Recognition of a retinoic acid-binding protein homologue by a helical minibinder

A methionine in a loop of the target, cellular retinoic acid-binding protein 2-like from Amphiura filiformis, offered a binder both a flexible nonpolar side chain and a backbone open to hydrogen bonding. A 63-residue minibinder, two helices joined by a loop, was modelled against this site, and each variant was compared with the baseline, the best design up to that point. The complexes were computer models, and every binding outcome was predicted from them rather than measured.

Target sequence: MAANKFLGHYKMESSDNLEEFMKTLGVNIVLRKIGMSSYPDLTVEQIEGDHYKIHEWTMVKSHIWDFTLGQEFKDKTVDGRNVLTTIKIEGDKLVQIEKPASGKGKVPSYTWELKDNNDLHITYELEGVICNREYKRLK

Starting binder sequence: MTKREIRREIRKTLRRIDRTAAKLARVTRRQSPDSPAAKRLQARQDVNLDRIIDLQAQLDALN

The predicted pose of the binder on its target:
């Protein structure tokens, strides 16, 4: 499975432009401050076949994406948006898109890429605003 | 609630978040992030964050 190269456990080391991304997404100032001081862990597990689970957590926030690759699913984001999310493989990358469940609102996307040293780079994108996040692989 | 009261409740909730985070860090070190004790504290944080979202929405409505 092309997604299996992402299996593992990562710890965020750095984030660039996260506050501007969160402002553009409409995240309130209190949650933005919490996010700016957060260095999450990420785990990616294969449950069975193309069924995966991603867990992002800090001591403040925890979120699980439980999904089948390419199949849209309902979710409520940590900042409170009700979304329809799709997570799929495009070439060598994992791409996540969050559409508002209501049909009106922001549509951010998140692209995962493995670097040559197997560390993880995730690009957050919304309306031309780019946030770059770097994670070290722990396992 | 008045703006002053809402801001007070936000500060109180943030302190609760910090205390719960400290407990969760200790539990995670001793056990695991998947332990029953860690899951209970994670659920408490979910409640705390929902409270922040609600309080901030109330404050924004008064501005």
């Amino acid at each position: 499975m092309a997604a299996n190269k992402f299996l593992g456990h990562y710890k965020m080391e750095s984030s660039d432009n996260l506050e501007e991304f969160m402002k553009t997404l409409g995240v309130n100032i209190v949650l933005r401050k919490i996010g700016m001081s957060s260095y999450p862990d990420l785990t990616v597990e294969q449950i069975e076949g193309d069924h995966y689970k991603i867990h992002e957590w800090t001591m403040v926030k925890s979120h699980i994406w439980d999904f089948t690759l390419g199949q849209e699913f309902k979710d409520k984001t940590v900042d409170g948006r009700n979304v329809l999310t799709t997570i799929k493989i495009e070439g060598d990358k994992l791409v996540q898109i969050e559409k508002p469940a209501s049909g009106k609102g922001k549509v951010p996307s998140y692209t995962w890429e493995l670097k040559d040293n197997n560390d993880l780079h995730i690009t957050y994108e919304l309306e031309g605003v780019i946030c770059n996040r770097e994670y070290k692989r722990l396992k | 609630m008045t703006k002053r009261e809402i801001r007070r409740e936000i500060r109180k909730t943030l302190r609760r978040i910090d205390r719960t985070a400290a407990k969760l860090a200790r539990v995670t070190r001793r056990q695991s992030p998947d332990s029953p004790a860690a899951k209970r504290l994670q659920a408490r944080q979910d409640v705390n964050l929902d409270r922040i979202i609600d309080l901030q929405a109330q404050l924004d409505a008064l501005n």

In the starting complex, the binder's first helix set Ala21, Leu24 and Ala25 against target Met59, and Ile17 against target Val60. Pro33 in the binder's loop rested on target Trp57. On the second helix, Gln45 hydrogen-bonded to the backbone of target Met59, while Leu49, Ile52, Ile53 and Gln56 together covered the target's Asn28, Val30, Leu31, Val60, Lys61 and Asp79.

When p.Ala21Glu was introduced into the binder, predicted binding weakened greatly. The small alanine had lain against target Met59, and with glutamate no reliable complex could be modelled. A negative charge was probably costly beside that nonpolar side chain.

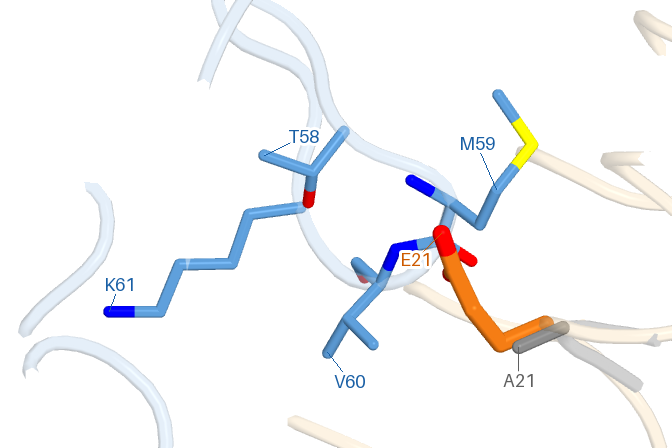
Binder p.Ala21Glu laid onto the baseline pose near target Thr58, Met59, Val60 and Lys61, with the old side chain gray, the new one orange and target residues blue. Only one of the repeated predictions is pictured each time, with dashes for its possible hydrogen bonds; the text goes by what most predictions agree on, which may be fewer bonds.

With p.Leu49Lys/p.Gln56Ile, the modelled complex seemed far more loosely bound. On the binder's second helix, Leu49 had touched target Val60 and Lys61, and Gln56 target Asn28, but the variant had no dependable placement. A lysine facing Lys61 could have brought repulsion, although the replacements were not examined separately.

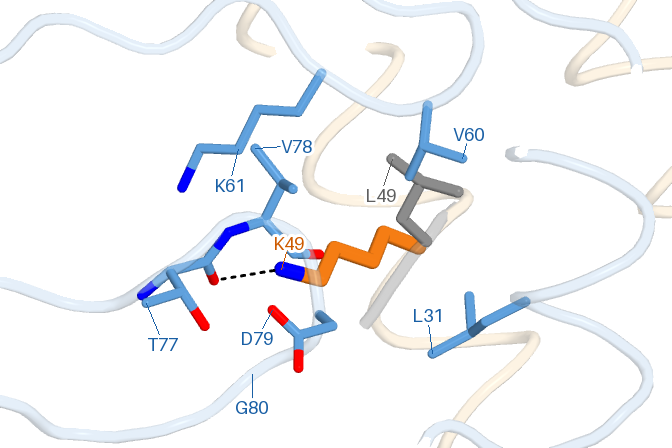
Binder p.Leu49Lys near target Leu31, Val60, Lys61 and Asp79.

The p.Asp60Glu variant showed better predicted binding and became the baseline. Near the end of the binder's second helix, aspartate had made no lasting contact, whereas glutamate, one methylene longer, just grazed target Asn28. So light a touch hardly explained the gain.

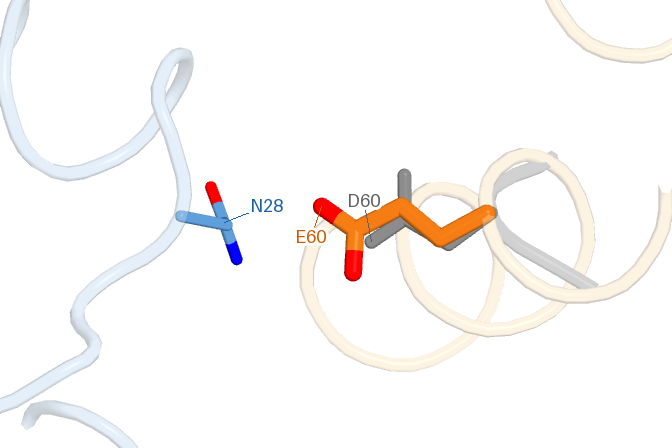
Binder p.Asp60Glu beside target Asn28.

Following p.Gln56Leu, the target was predicted to be bound about as well as by the baseline. Leucine kept the glutamine's contact with target Asn28 and also reached Val30 and Leu31 on a target helix. However, binder Leu49 left target Val60 and binder Ile52 left target Val30, which may have offset the new nonpolar packing. The variant was set aside.

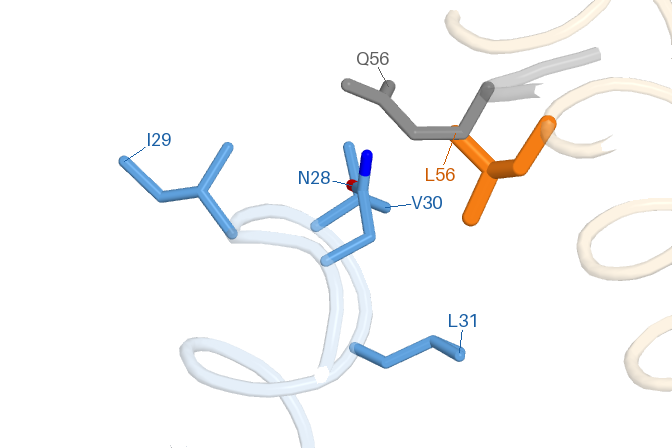
Binder p.Gln56Leu beside target Asn28, Ile29, Val30 and Leu31.

For p.Ile52Leu, the prediction amounted to a large setback. On the binder's second helix, isoleucine had met target Val30 and Leu31. Leucine met only Val30, and binder Leu14 lost its own contact with that valine. Moving the side-chain branch may have disturbed the local fit, though the contacts did not account for so heavy a penalty.

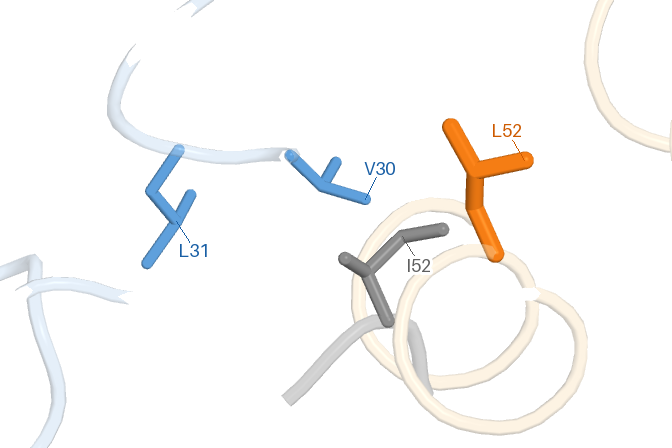
Binder p.Ile52Leu with target Val30 and Leu31.

When p.Gln42Tyr/p.Gln56Leu was introduced, predicted binding improved, and both replacements entered the baseline. Binder Gln42, on the second helix, had touched only target Ser62. Tyrosine lay along target Val60, Lys61 and Ser62 and hydrogen-bonded to the backbone of Thr58. Binder Leu56 met target Val30 as well as Asn28, and binder Pro33 gained target His55. Since p.Gln56Leu alone had been neutral, the gain probably depended on the tyrosine, whose broad ring and polar tip suited a loop offering both side chains and backbone.

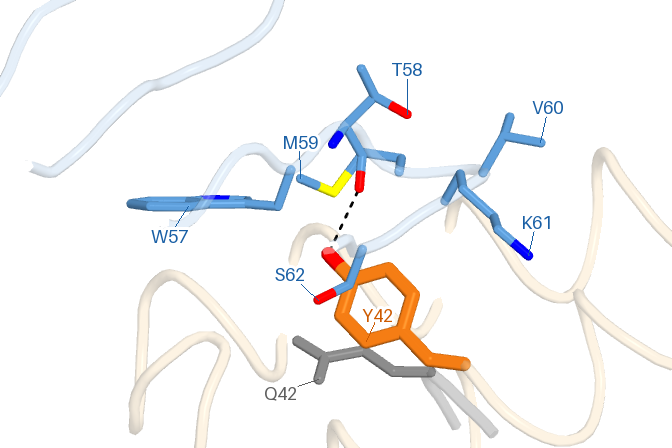
Binder p.Gln42Tyr beside the target segment from Trp57 to Ser62.

With p.Leu49Phe, the modelled complex seemed about as tightly bound, and leucine was retained. The ring preserved contact with target Val60 and Lys61 and extended to Leu31 and Ile34. Binder Asp50 formed a salt bridge with target Lys76, while binder Tyr42 lost target Val60. There appeared to be room for a larger nonpolar group, but no net reward for it.

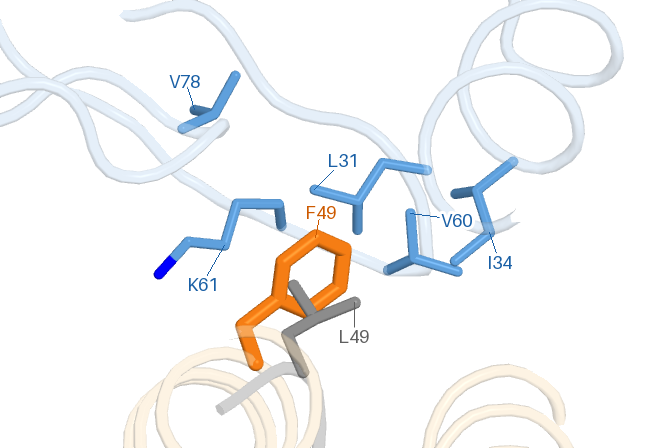
Binder p.Leu49Phe among target Leu31, Ile34, Val60, Lys61 and Val78.

The p.Ile52Arg variant showed essentially unchanged predicted binding and was not adopted. In this baseline the isoleucine touched only target Val30, and arginine did the same, presumably through its hydrocarbon stem. Binder Asp34 gained a salt bridge with target Lys53, while binder Leu56 lost target Asn28 and Val30. Why arginine was tolerated when leucine had not been was unclear, though the baseline had changed in between.

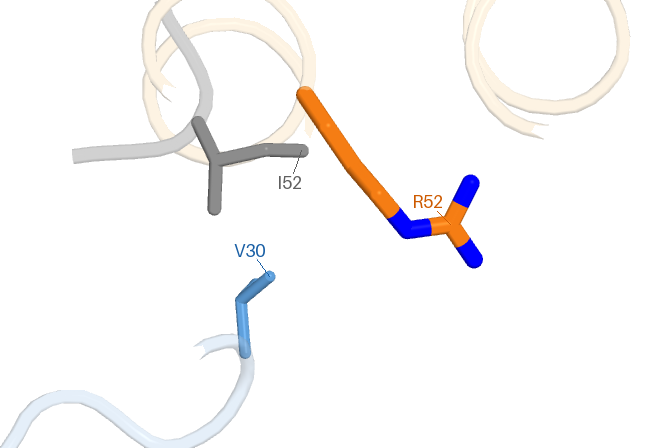
Binder p.Ile52Arg next to target Val30.

Following p.Pro33Lys, the target was expected to be held about as well as before, and proline stayed. Both residues lay against target His55 and Trp57, suggesting that this aromatic surface could accept either a compact ring or a long, flexible side chain from the binder's loop.

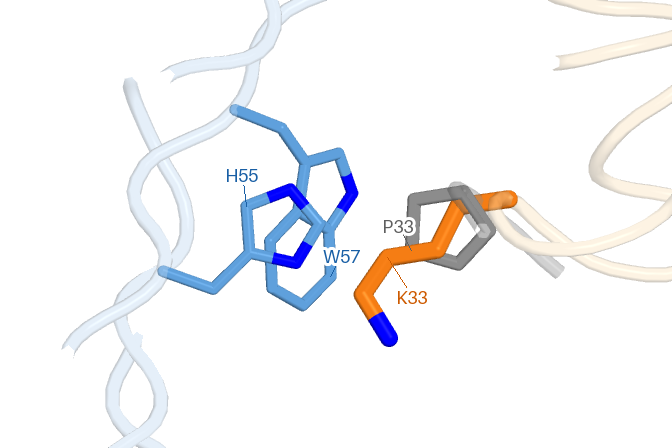
Binder p.Pro33Lys with target His55 and Trp57.

For p.Gln31Gly, the computed result was a neutral change. Neither residue at this position in the binder's loop made a persistent contact with the target, so removing the side chain apparently took nothing from the interface. The baseline kept glutamine.

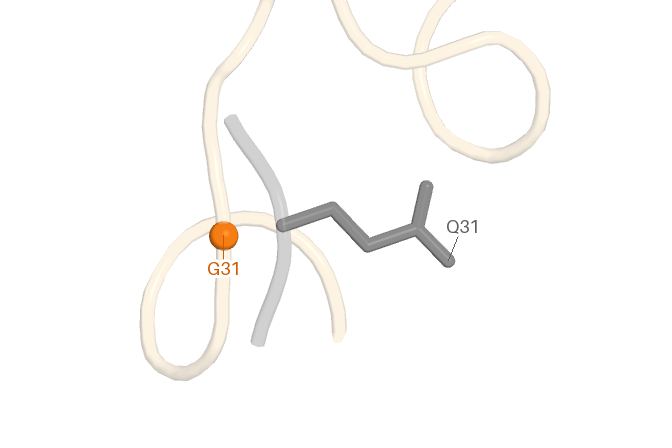
Binder p.Gln31Gly, with no target residue near enough to be drawn.

When p.Ala21Arg/p.Thr28Phe was introduced into the first helix, predicted binding stayed about the same, and neither replacement was kept. Arginine maintained the alanine's contact with target Met59. Threonine had only brushed that methionine, whereas phenylalanine lay against both it and target Trp57, and binder Ala25 lost touch with Met59. Opposing effects could have cancelled, but the tolerance of arginine suggested that size alone had not caused the earlier glutamate penalty at binder position 21.

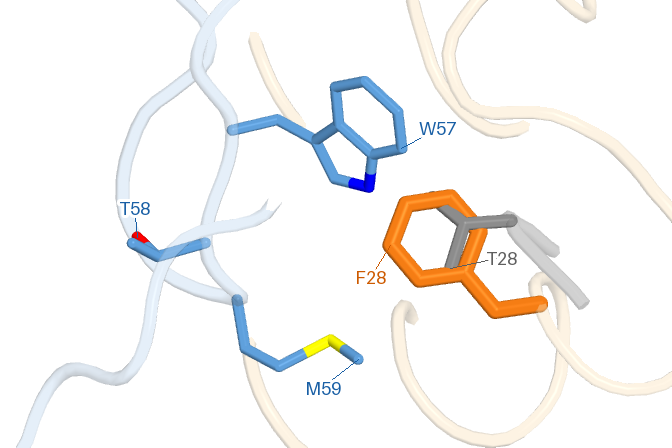
Binder p.Thr28Phe near target Trp57, Thr58 and Met59.

With p.Ala21Leu/p.Tyr42Leu, the complex was predicted to be far more loosely bound, and no trustworthy arrangement emerged. Binder Ala21 had adjoined target Met59, and binder Tyr42 had bonded to the backbone of target Thr58. A leucine side chain could not supply that bond, but crowding at position 21 might also have contributed.

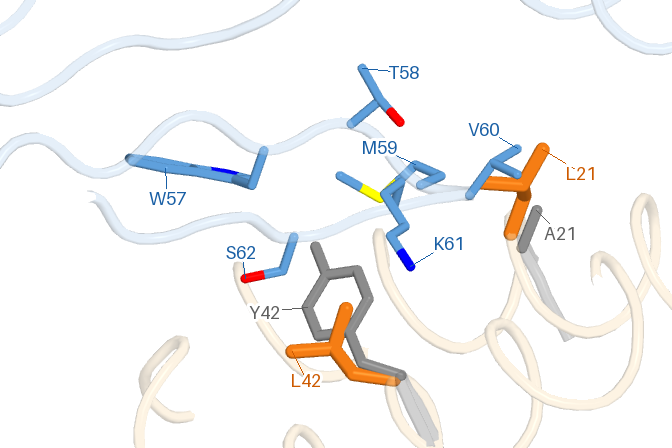
Binder p.Ala21Leu/p.Tyr42Leu laid onto the baseline pose beside target Trp57 through Ser62.

The p.Tyr42Ser variant showed poorer predicted binding. Serine merely skimmed target Ser62, giving up the tyrosine's bond to Thr58 and its packing along Val60 and Lys61. The salt bridge between binder Asp46 and target Lys61 also disappeared. A hydroxyl on so short a side chain apparently could not reach the target backbone.

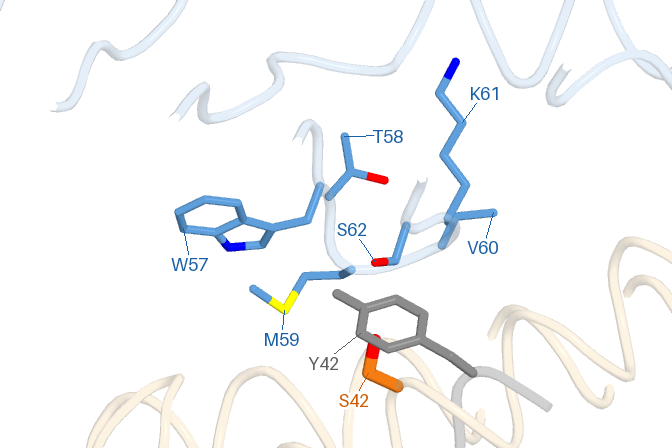
Binder p.Tyr42Ser alongside target Trp57 through Ser62.

Following p.Tyr42His, the target was predicted to be bound far worse than by the baseline. Histidine met target Trp57 instead of the tyrosine's partners Thr58, Val60, Lys61 and Ser62. Binder Pro33 lost target His55 and Trp57, and binder Asp46 lost its salt bridge. An aromatic ring as such seemed insufficient, and this smaller, more polar one may have unsettled the nearby contacts.

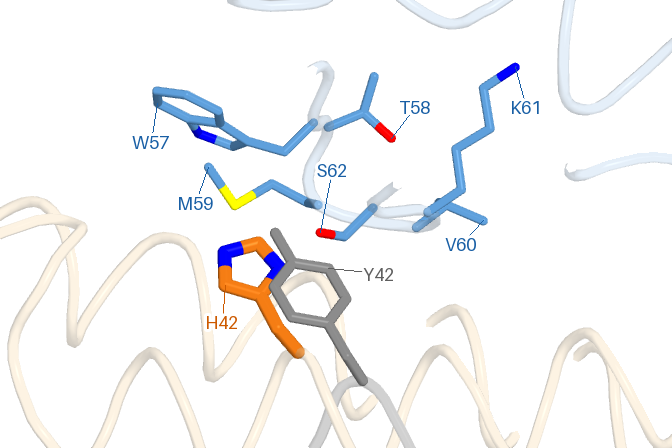
Binder p.Tyr42His alongside target Trp57 through Ser62.

For p.Asp46Lys, the predicted outcome was a setback. Aspartate on the binder's second helix had formed a salt bridge with target Lys61. Lysine found no stable partner, and binder Tyr42 slipped from target Val60. Exchanging an attractive pair for like charges was the probable cause.

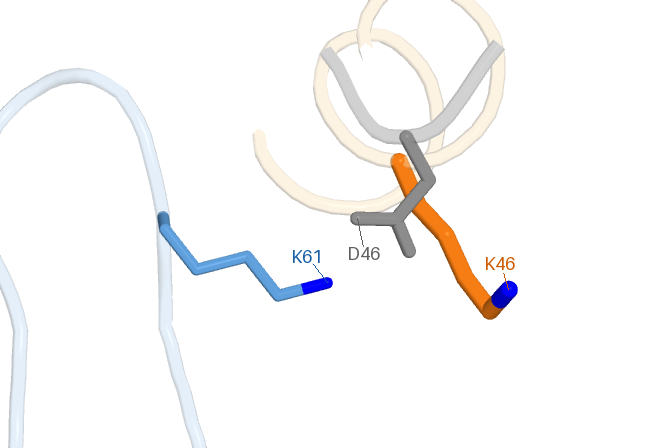
Binder p.Asp46Lys near target Lys61.

When p.Asp34His/p.Leu56Tyr was introduced, predicted binding weakened. In the binder's loop, histidine hydrogen-bonded to target His55 as aspartate had, and also leaned against it. Tyrosine retained the leucine's contacts with target Asn28 and Val30 and added Ile29. These contacts did not explain the decline, which could not be assigned to either replacement.

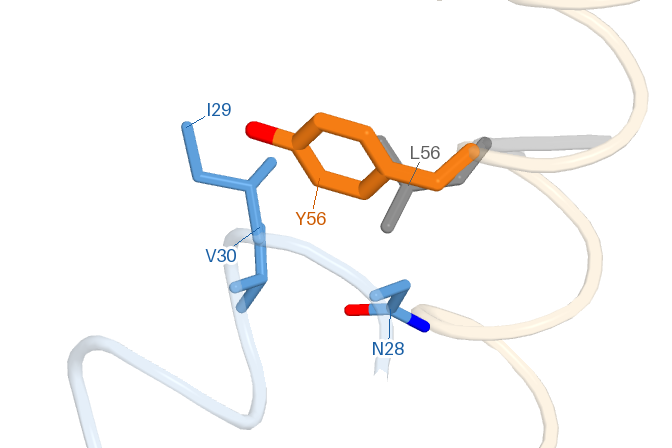
Binder p.Leu56Tyr beside target Asn28, Ile29 and Val30.

With p.Gln45Tyr, the modelled complex seemed much more loosely bound. Binder Gln45 had hydrogen-bonded to the backbone of target Met59 while resting on Val60, and the variant could not be positioned with confidence. The rigid, bulky ring probably could not reproduce the amide's bonding geometry in the available space.

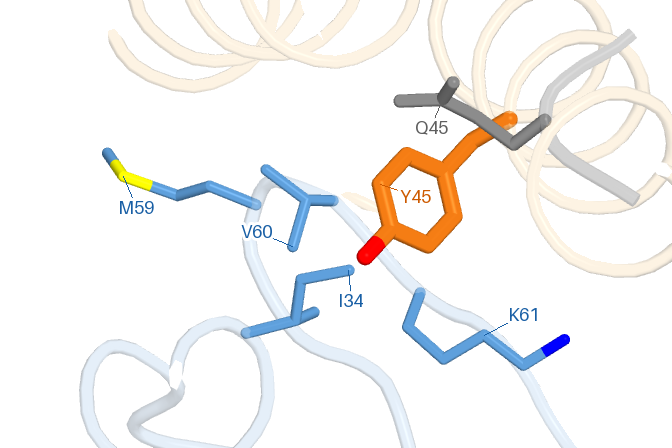
Binder p.Gln45Tyr among target Ile34, Met59, Val60 and Lys61.

The p.Thr28Leu variant showed better predicted binding and became the baseline. Where threonine had scarcely reached target Met59, leucine settled against it. Binder Ala25 lost that methionine, while binder Ile52 and Leu56 gained target Leu31. A longer aliphatic side chain plausibly suited the methionine, although similar contact changes had brought no benefit with p.Ala21Arg/p.Thr28Phe.

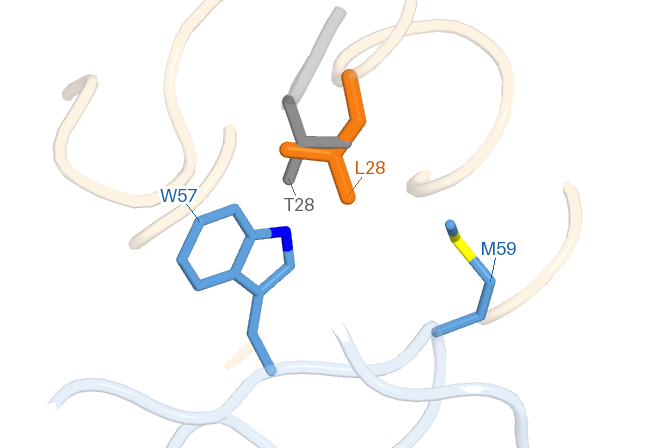
Binder p.Thr28Leu with target Trp57 and Met59.

Following p.Tyr42Gln, a return to the starting residue, the target was predicted to be bound far worse than by the baseline. The tyrosine's bond to target Thr58 and its packing against Lys61 and Ser62 gave way to glancing contacts with His55 and Ser62. Binder Pro33, Leu49 and Ile52 lost target His55, Val60 and Leu31, respectively. This reversal supported the inference that tyrosine had driven the earlier gain, and it was retained.

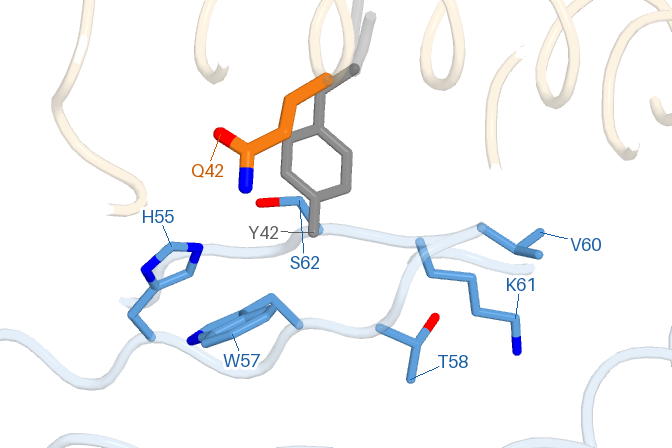
Binder p.Tyr42Gln near target His55, Trp57, Thr58, Val60, Lys61 and Ser62.

The best design overall carried p.Thr28Leu/p.Gln42Tyr/p.Gln56Leu/p.Asp60Glu. Its interface was modelled with confidence, and its predicted binding was far better than that of the starting binder.

Final binder sequence: MTKREIRREIRKTLRRIDRTAAKLARVLRRQSPDSPAAKRLYARQDVNLDRIIDLLAQLEALN

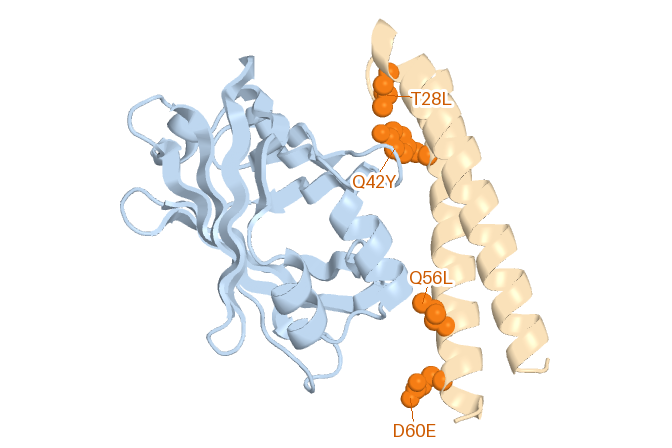
The whole final complex, with the target pale blue, the binder pale orange and the side chains that differ from the start as orange spheres.

The predictions favored a binder that engaged both the backbone and the side chains of the target segment from Thr58 to Ser62. On the binder, this meant Tyr42 and Gln45 for the backbone hydrogen bonds, an acidic residue at position 46 opposite target Lys61, and leucine or phenylalanine at position 49. Around target Met59, the favored arrangement was a nonpolar cradle of binder Ala21, Leu24 and Leu28. Binder Ile52 and Leu56 covered the target patch of Asn28, Val30 and Leu31, and glutamate was preferred to aspartate at binder position 60. The binder's loop tolerated glycine at position 31 and lysine at 33.

The predictions argued against serine, histidine or glutamine at binder position 42, tyrosine at 45, a positive charge at 46, glutamate at 21 and even the conservative leucine at 52. Additional contacts alone did not ensure better predicted binding. The favored design kept its hydrogen bonds to the target backbone and its charge pairing, and surrounded them with well-fitted nonpolar side chains.